# Replacements in an antibody Fv directed at NEQ150

The target was the DNA-binding protein NEQ150 from Nanoarchaeum equitans, or possibly one domain of it: MDLEEIRKKKLEELKKEEAKRKLLEQLESNVMQYLTSEAKQRLYNIKMAHPEKYELALQILYRVIQQTPTIIDDTTLKKLLAKLFQKREPKIRFIRK

The starting antibody Fv had these variable domains: VH: QVQLQESGPGLVKPSETLSLTCTVSGFSISDGHWHWVRQAPGKGLEWLGVINGKGKTRYNTPFTSRLTISVDTSKNQFSLKLSSVTAADTAVYYCARMSNIYFDHWGQGTLVTVSS VL: EIVLTQSPDFQSVTPKEKVTITCRASQSISSNLHWYQQKPDQSPKLLIKHASESVSGIPSRFSGSGSGTDFTLTINSLEAEDAATYYCQQGDSFPATFGQGTKLEIK

The two are predicted to dock like this:
Amino acid sequence: MDLEEIRKKKLEELKKEEAKRKLLEQLESNVMQYLTSEAKQRLYNIKMAHPEKYELALQILYRVIQQTPTIIDDTTLKKLLAKLFQKREPKIRFIRK
Amino acid sequence: QVQLQESGPGLVKPSETLSLTCTVSGFSISDGHWHWVRQAPGKGLEWLGVINGKGKTRYNTPFTSRLTISVDTSKNQFSLKLSSVTAADTAVYYCARMSNIYFDHWGQGTLVTVSS
Amino acid sequence: EIVLTQSPDFQSVTPKEKVTITCRASQSISSNLHWYQQKPDQSPKLLIKHASESVSGIPSRFSGSGSGTDFTLTINSLEAEDAATYYCQQGDSFPATFGQGTKLEIK
């Protein structure tokens, strides 16, 4: 692989990253219109702390909104996020004393 | 510059079907939630229902048996049909877009009178 | 269904006075309450969004406050052009619901 082929592959990677970023912005714009203020705040906190979880949450919320017209309040969002990011780790850390 | 405009007959006979169309310009109907709201003379605002760009709907409970909302993405329009109308259905009918959980754009409204 | 109850139903007010209109929700809606002005033969016009957020193009004499179940629209120094009917609307859940309206007249 010569120098020109390496440069073409880098350019293709940059274009793919830009396309992904643009798609994520479109998902974000579409989803945020149907969330209550408290639900938006929860998603913002997730975006800051866990970007991978945020991206997945946006995709799922977009599908929910497309399946039926809905308003997503904070209670509904918490339930969706708990199911989406549920791990098989026990919550009972209370036995460690 | 999103604009909504209602069109359709202003007079409908009792027991017939009221039919209205809302034409949307300046925004793709595929990307929004599109609502019908009505207001009887001298009365308040009553939400009828919503449709999304995929044609999925929710109707206010009193109207579930009589109301059909539909979308035509190729014309950038959505429509209302209300069957078996009575004088109680006489109202100004508005189409509206909901964004950020409030109605940010409204049509001008069209009066539909139900009379013999 | 979330019921919104406005008070008063009607008020006749002298220009330059402060006007207060209330909206009470049958359950908590946090800050998901919006206010509209409607003049005769016109469609509703958004005045205040999310209980207290200003809207571009709306005179600064209009303000909103409240959260939970109790909300207030305030018109500071009423103008003659403010004669209209005012509605609150909740965006917390479907069906979207409106208050019954408050009609303001100018003496």
């Amino acid at each position: 692989m010569d120098l020109e082929e390496i440069r073409k592959k880098k350019l293709e990677e940059l274009k793919k990253e830009e396309a992904k970023r643009k798609l994520l912005e479109q998902l974000e714009s579409n989803v945020m219109q149907y969330l209550t203020s408290e639900a938006k705040q929860r998603l913002y906190n997730i975006k800051m702390a866990h970007p991978e979880k945020y991206e997945l949450a946006l995709q799922i919320l977009y599908r929910v909104i497309q399946q039926t017209p809905t308003i997503i309040d904070d209670t509904t969002l918490k339930k969706l996020l708990a199911k989406l990011f549920q791990k098989r780790e026990p919550k009972i850390r209370f036995i460690r004393k | 510059q999103v604009q909504l405009q209602e069109s359709g007959p202003g007079l409908v006979k009792p027991s017939e079907t009221l039919s209205l169309t809302c034409t949307v310009s300046g925004f793709s109907i595929s990307d929004g939630h599109w609502h019908w709201v009505r207001q009887a003379p001298g009365k308040g605002l009553e939400w009828l229902g919503v449709i999304n760009g995929k044609g999925k709907t929710r109707y206010n409970t009193p109207f579930t048996s009589r109301l059909t909302i539909s979308v035509d993405t190729s014309k950038n329009q959505f429509s209302l049909k209300l069957s078996s109308v009575t004088a109680a259905d006489t109202a100004v009918y508005y189409c509206a877009r909901m964004s950020n959980i409030y109605f940010d754009h409204w049509g001008q409204g069209t009066l539909v009178t139900v009379s013999s | 269904e979330i019921v919104l109850t406005q008070s008063p139903d009607f008020q006749s007010v002298t220009p330059k006075e402060k006007v207060t209109i209330t909206c009470r929700a049958s359950q908590s809606i946090s800050s998901n309450l919006h206010w509209y002005q409607q003049k005769p033969d016109q469609s509703p016009k958004l005045l205040i969004k999310h209980a207290s957020e200003s809207v571009s193009g709306i005179p600064s004499r209009f303000s909103g406050s409240g959260s939970g179940t109790d909300f207030t629209l305030t018109i500071n120094s009423l103008e003659a052009e403010d004669a209209a009917t005012y509605y609150c609307q909740q965006g917390d859940s479907f069906p979207a619901t409106f208050g019954q309206g408050t009609k303001l007249e100018i003496k």

The modelled site joined two stretches of the target. One ran from Asn30 to Glu38, with helical residues flanking a short loop at Leu35 and Thr36. The other comprised helical Ile65 to Gln67 and the following loop, from Thr68 to Asp73.

Binder residues carry the prefix H: (heavy chain) or L: (light chain), and target residues carry none. Numbering is sequential along each chain. However plausible they seem, all structures and binding effects here were predicted, not measured. Each step was compared with the parent sequence, the best design up to that point.

## 1. Position 33 in CDR-H1

H:His33→Leu was predicted to be harmless but brought no gain, so the parent sequence was kept. Histidine had rested against Tyr34 and Pro69, with its backbone hydrogen-bonded to Tyr34. Leucine preserved the packing without the bond, suggesting that a nonpolar side chain could do much of what histidine did here.

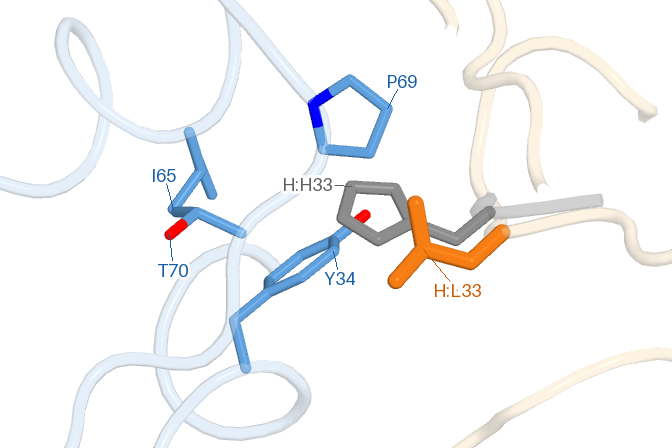
H:His33→Leu is shown with the old side chain gray, the new one orange, and target Tyr34, Ile65, Pro69 and Thr70 blue. Throughout, dashed lines are the polar contacts of just the one model drawn; some don't hold up in repeat predictions, and the text doesn't count them.

## 2. Heavy-chain positions 33, 58 and 100

With H:His33→Ser, H:Arg58→Trp and H:Asn100→Asp, computed binding went down sharply, and the set was discarded. The original residues had touched Tyr34 and Pro69 and formed hydrogen bonds with Gln33 and Lys40. The variant could not be placed reliably on the target, so no single replacement could be blamed.

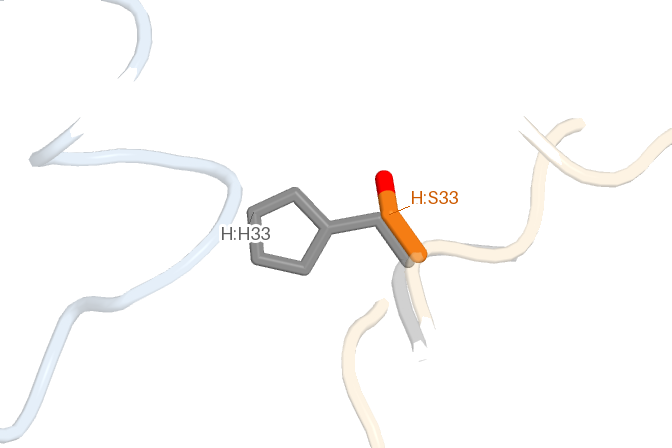
H:His33→Ser is shown with the old binder laid onto the new pose and no target residue near enough to draw.

## 3. Position 100 in CDR-H3

H:Asn100→Ser was predicted to be harmful and was not adopted. Serine retained the hydrogen bond to Lys40, but the backbone-to-backbone bond with Gln33 disappeared. H:His33 also traded its bond to Tyr34 for bonding to Gln33 and left Pro69, which suggested a shift extending beyond the replaced residue.

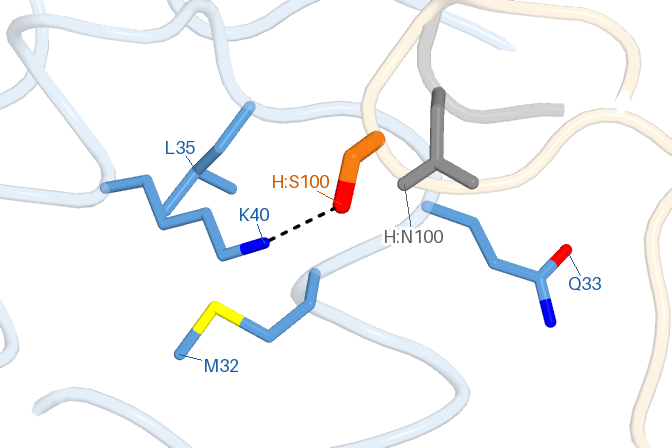
H:Asn100→Ser is shown with target Met32, Gln33, Leu35 and Lys40.

## 4. CDR-H1 and CDR-L3

Pairing H:Gly32→Leu with L:Asp92→Asn sent computed binding up, and the variant became the parent sequence. Glycine had only grazed Tyr34, whereas leucine lay against Gln33 and Tyr34 and took over the backbone hydrogen bond to Tyr34 from H:His33. In the light chain, neutral asparagine removed a negative charge close to the target's Asp73 while making little contact itself. Added packing, reduced repulsion or both could explain the gain.

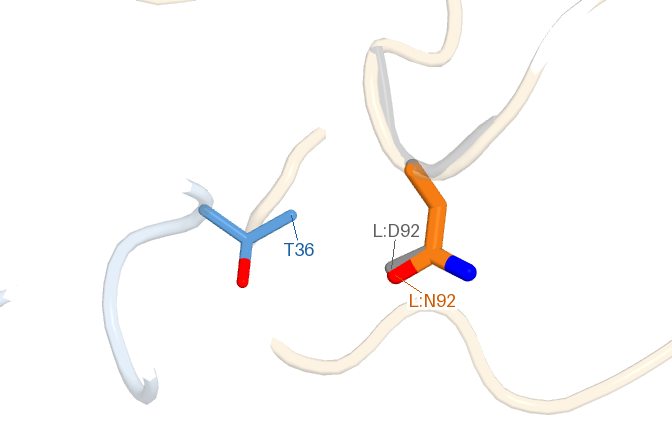
L:Asp92→Asn is shown with target Thr36.

## 5. Position 30 in CDR-L1

After L:Ser30→Lys, computed binding was essentially unchanged, and the parent sequence stood. Lysine stayed against Glu38 but exchanged serine's hydrogen bond there for a salt bridge with Asp74. Nearby, L:Ser31 gained hydrogen bonding to Glu38, while L:Asn32 lost its bonding to Ser37. These gains and losses may have cancelled.

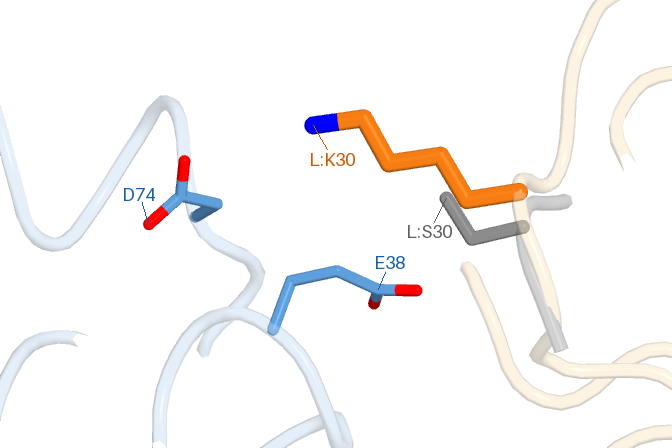
L:Ser30→Lys is shown with target Glu38 and Asp74.

## 6. Position 33 in CDR-H1

H:His33→Tyr was predicted to be helpful and was carried forward. Tyrosine kept histidine's contacts with Tyr34, Pro69 and Thr70 and added hydrogen bonds to the backbone of Ile65 and Thr70. Its ring apparently supplied packing while holding a hydroxyl within reach of the helix end and loop, where backbone groups often lack partners within their own protein.

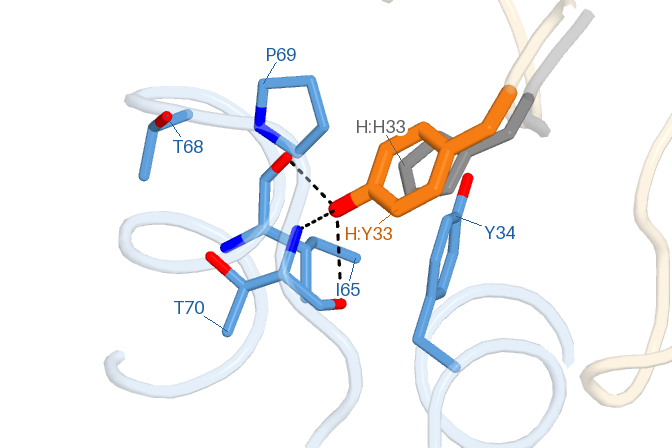
H:His33→Tyr is shown with target Tyr34, Ile65, Thr68, Pro69 and Thr70.

## 7. CDR-H2 and CDR-H3

With H:Lys56→Thr, H:Asn100→Ser and H:Ile101→Thr, computed binding went up slightly, and all three entered the parent sequence. Where lysine had simply touched Gln67, H:Thr56 hydrogen-bonded to its backbone and lay against Thr68 and Pro69. H:Ser100 kept the backbone bond with Gln33 and bonded to the backbone of Leu35 instead of to Lys40. H:Thr101 contacted Ile71, whereas isoleucine had contacted Thr36, and H:Tyr33 gained a bond to the backbone of Thr68.

Short hydroxyl-bearing side chains may suit this accessible backbone, although their contributions were not separated. H:Ser100 alone had been unfavorable in step 3, so either its effect depended on its neighbors or the other replacements outweighed it.

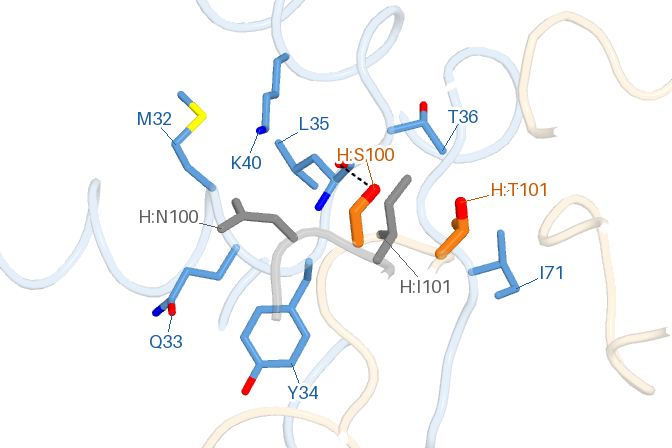
H:Asn100→Ser and H:Ile101→Thr are shown with target Met32, Gln33, Tyr34, Leu35, Thr36, Lys40 and Ile71.

## 8. Position 33 in CDR-H1

The reversal H:Tyr33→His was predicted to be very harmful, so tyrosine stayed. No dependable pose emerged for comparison. Histidine probably could not reach the backbone groups that tyrosine engaged, but it had been tolerated earlier, suggesting that the interface had come to rely more heavily on tyrosine.

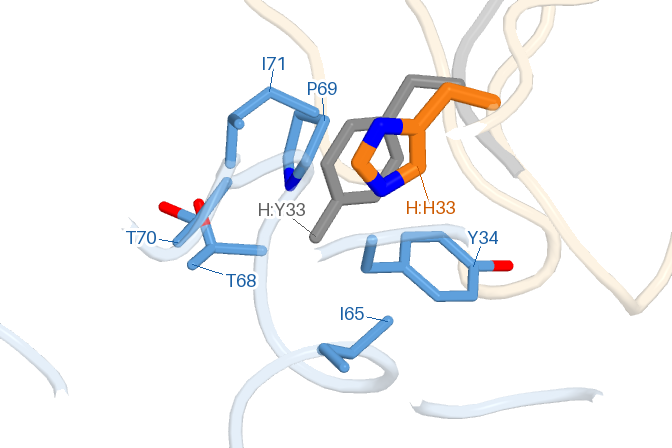
H:Tyr33→His is shown with target Tyr34, Ile65, Thr68, Pro69, Thr70 and Ile71.

## 9. Position 33 in CDR-H1

H:Tyr33→Phe drove computed binding far down and was rejected. Phenylalanine still rested against Tyr34, Ile65 and Pro69, but lost the packing against Thr70 and the hydrogen bonds to the backbone of Ile65, Thr68 and Thr70. Because the two side chains differ only by a hydroxyl, this step pointed directly to that group's importance.

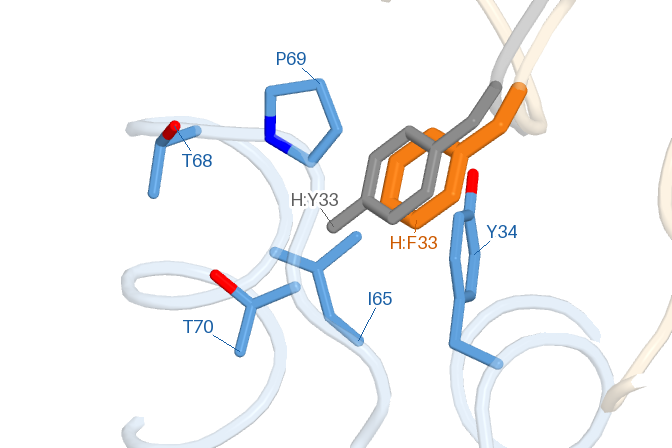
H:Tyr33→Phe is shown with target Tyr34, Ile65, Thr68, Pro69 and Thr70.

## 10. CDR-H1 and CDR-H2

Together, H:Asp31→Asn and H:Asn52→Ser were predicted to be harmful, and neither was kept. H:Asp31 had hydrogen-bonded to Asn30, while H:Asn52 had bonded to the backbone of Gln66 and leaned on Pro69. Both replacements made only glancing contact. Serine was probably too short, and the neutral amide may have been a poorer partner for Asn30, but either change could have caused the decline.

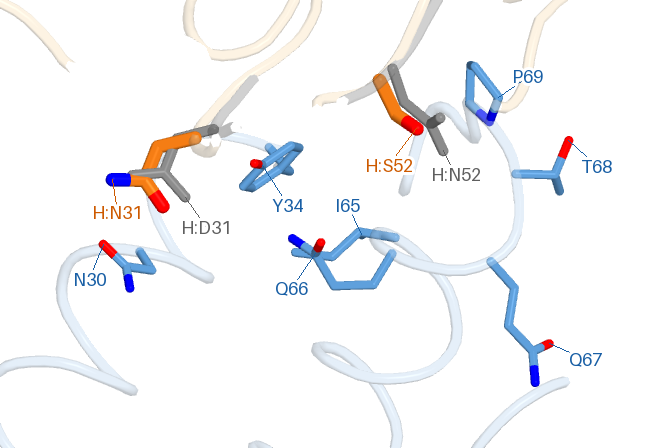
H:Asp31→Asn and H:Asn52→Ser are shown with target Asn30, Tyr34 and Ile65 through Pro69.

## 11. Position 101 in CDR-H3

Following H:Thr101→Tyr, computed binding went down steeply, and the parent sequence was retained. Threonine had sat against Ile71, but the tyrosine variant yielded no trustworthy arrangement. Since both isoleucine and threonine had been accommodated here, excess bulk was a plausible though unconfirmed cause.

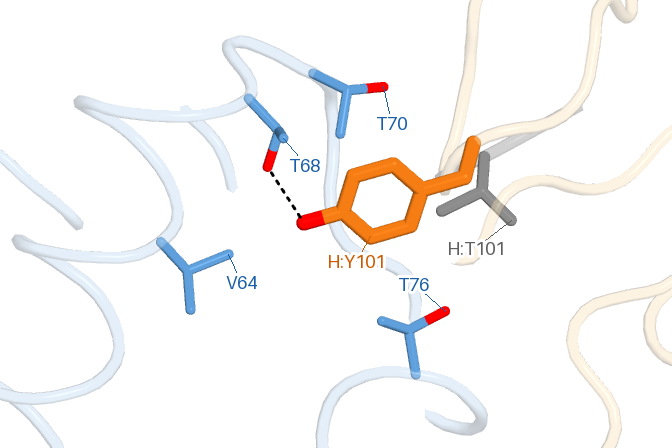
H:Thr101→Tyr is shown with the old binder laid onto the new pose, beside target Val64, Thr68, Thr70 and Thr76.

## 12. CDR-H1 and CDR-H3

The combination of H:Tyr33→Met and H:Ser100→Gly was predicted to be strongly harmful and was dropped. Methionine touched Tyr34, Pro69 and Thr70 but made none of tyrosine's hydrogen bonds. Glycine preserved the backbone pairing with Gln33 and lost the bond to Leu35. The result agreed with a need for the tyrosine hydroxyl, although glycine may also have contributed.

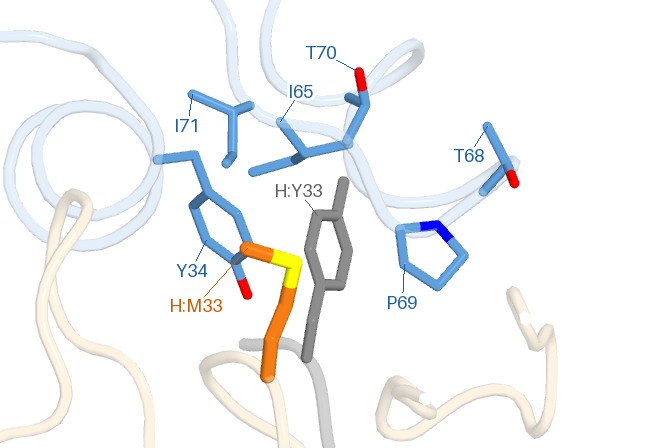
H:Tyr33→Met is shown with target Tyr34, Ile65, Thr68, Pro69, Thr70 and Ile71.

## 13. Heavy-chain positions 32, 58 and 99

When H:Leu32→Gly, H:Arg58→His and H:Ser99→Tyr were combined, computed binding went down greatly, leaving the parent sequence in place. Glycine kept the backbone bond to Tyr34 but lacked leucine's packing against Gln33 and Tyr34. Histidine scarcely reached Pro69, which arginine had engaged through packing and a hydrogen bond to the target backbone. H:Tyr99 made fuller contact with Gln33 than serine had, but any benefit was apparently outweighed. The individual effects remained unresolved.

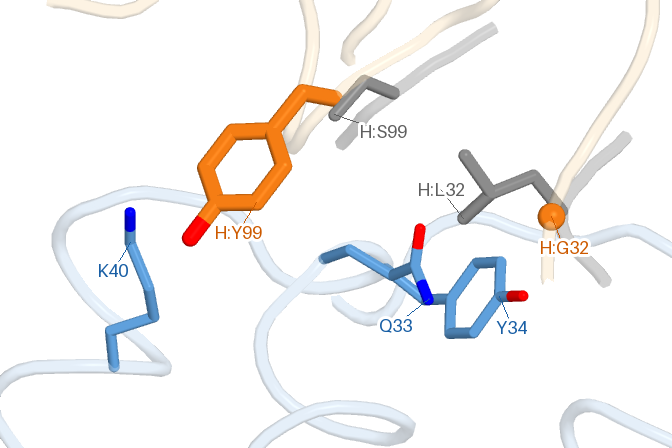
H:Leu32→Gly and H:Ser99→Tyr are shown with target Gln33, Tyr34 and Lys40.

## 14. CDR-H1, CDR-H2 and CDR-L3

H:Tyr33→Phe, H:Lys54→Ser and L:Phe94→Leu were jointly predicted to be very harmful and were not adopted. In the parent sequence, H:Lys54 had touched Gln66, and L:Phe94 had covered Pro69, Thr70 and Ile71. The variant's pose was too uncertain to interpret. H:Tyr33→Phe alone had caused a large decline in step 9, so little could be inferred about the other replacements.

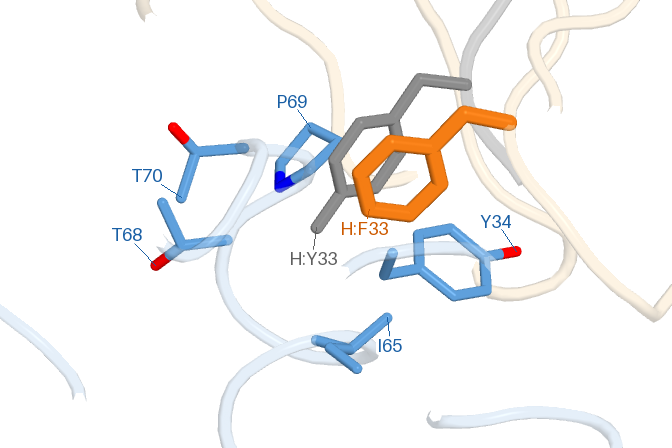
H:Tyr33→Phe is shown with target Tyr34, Ile65, Thr68, Pro69 and Thr70.

## The resulting design

The best design overall came from step 7: VH: QVQLQESGPGLVKPSETLSLTCTVSGFSISDLYWHWVRQAPGKGLEWLGVINGKGTTRYNTPFTSRLTISVDTSKNQFSLKLSSVTAADTAVYYCARMSSTYFDHWGQGTLVTVSS VL: EIVLTQSPDFQSVTPKEKVTITCRASQSISSNLHWYQQKPDQSPKLLIKHASESVSGIPSRFSGSGSGTDFTLTINSLEAEDAATYYCQQGNSFPATFGQGTKLEIK

It carried H:Gly32→Leu, H:His33→Tyr, H:Lys56→Thr, H:Asn100→Ser, H:Ile101→Thr and L:Asp92→Asn. Its computed binding was far better than that of the starting Fv, and its interface was predicted with moderate confidence.

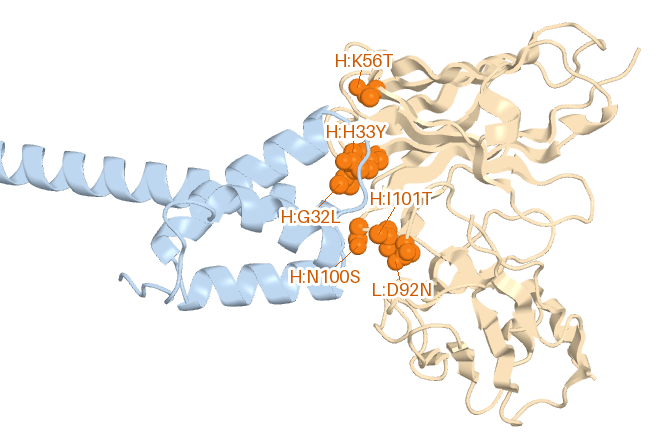
The final complex is shown with the target pale blue, the binder pale orange, and side chains that differ from the start as orange spheres.

## What the predictions favored

The clearest preference was for H:Tyr33, with its ring against Tyr34 and Pro69 and its hydroxyl available to the backbone of Ile65, Thr68 and Thr70. Around it, the favored design placed nonpolar H:Leu32 against Gln33 and Tyr34, and H:Val50 and L:Phe94 against Pro69. Polar H:Asn52, H:Thr56, H:Arg58 and H:Ser100 bonded to target backbone, H:Asp31 bonded to Asn30, and compact H:Thr101 met Ile71. Support for these surrounding choices was less direct, resting mostly on contacts and grouped replacements.

The predictions argued against giving up the hydroxyl of H:Tyr33 or putting a residue as bulky as tyrosine at H:101. More tentatively, they disfavored shortening H:Leu32, H:Asn52 or H:Arg58, and placing a negative charge at L:92 near Asp73. A new salt bridge from L:30 brought no net benefit. Overall, they favored close packing around Tyr34 and Pro69, combined with hydrogen bonds to the target's backbone.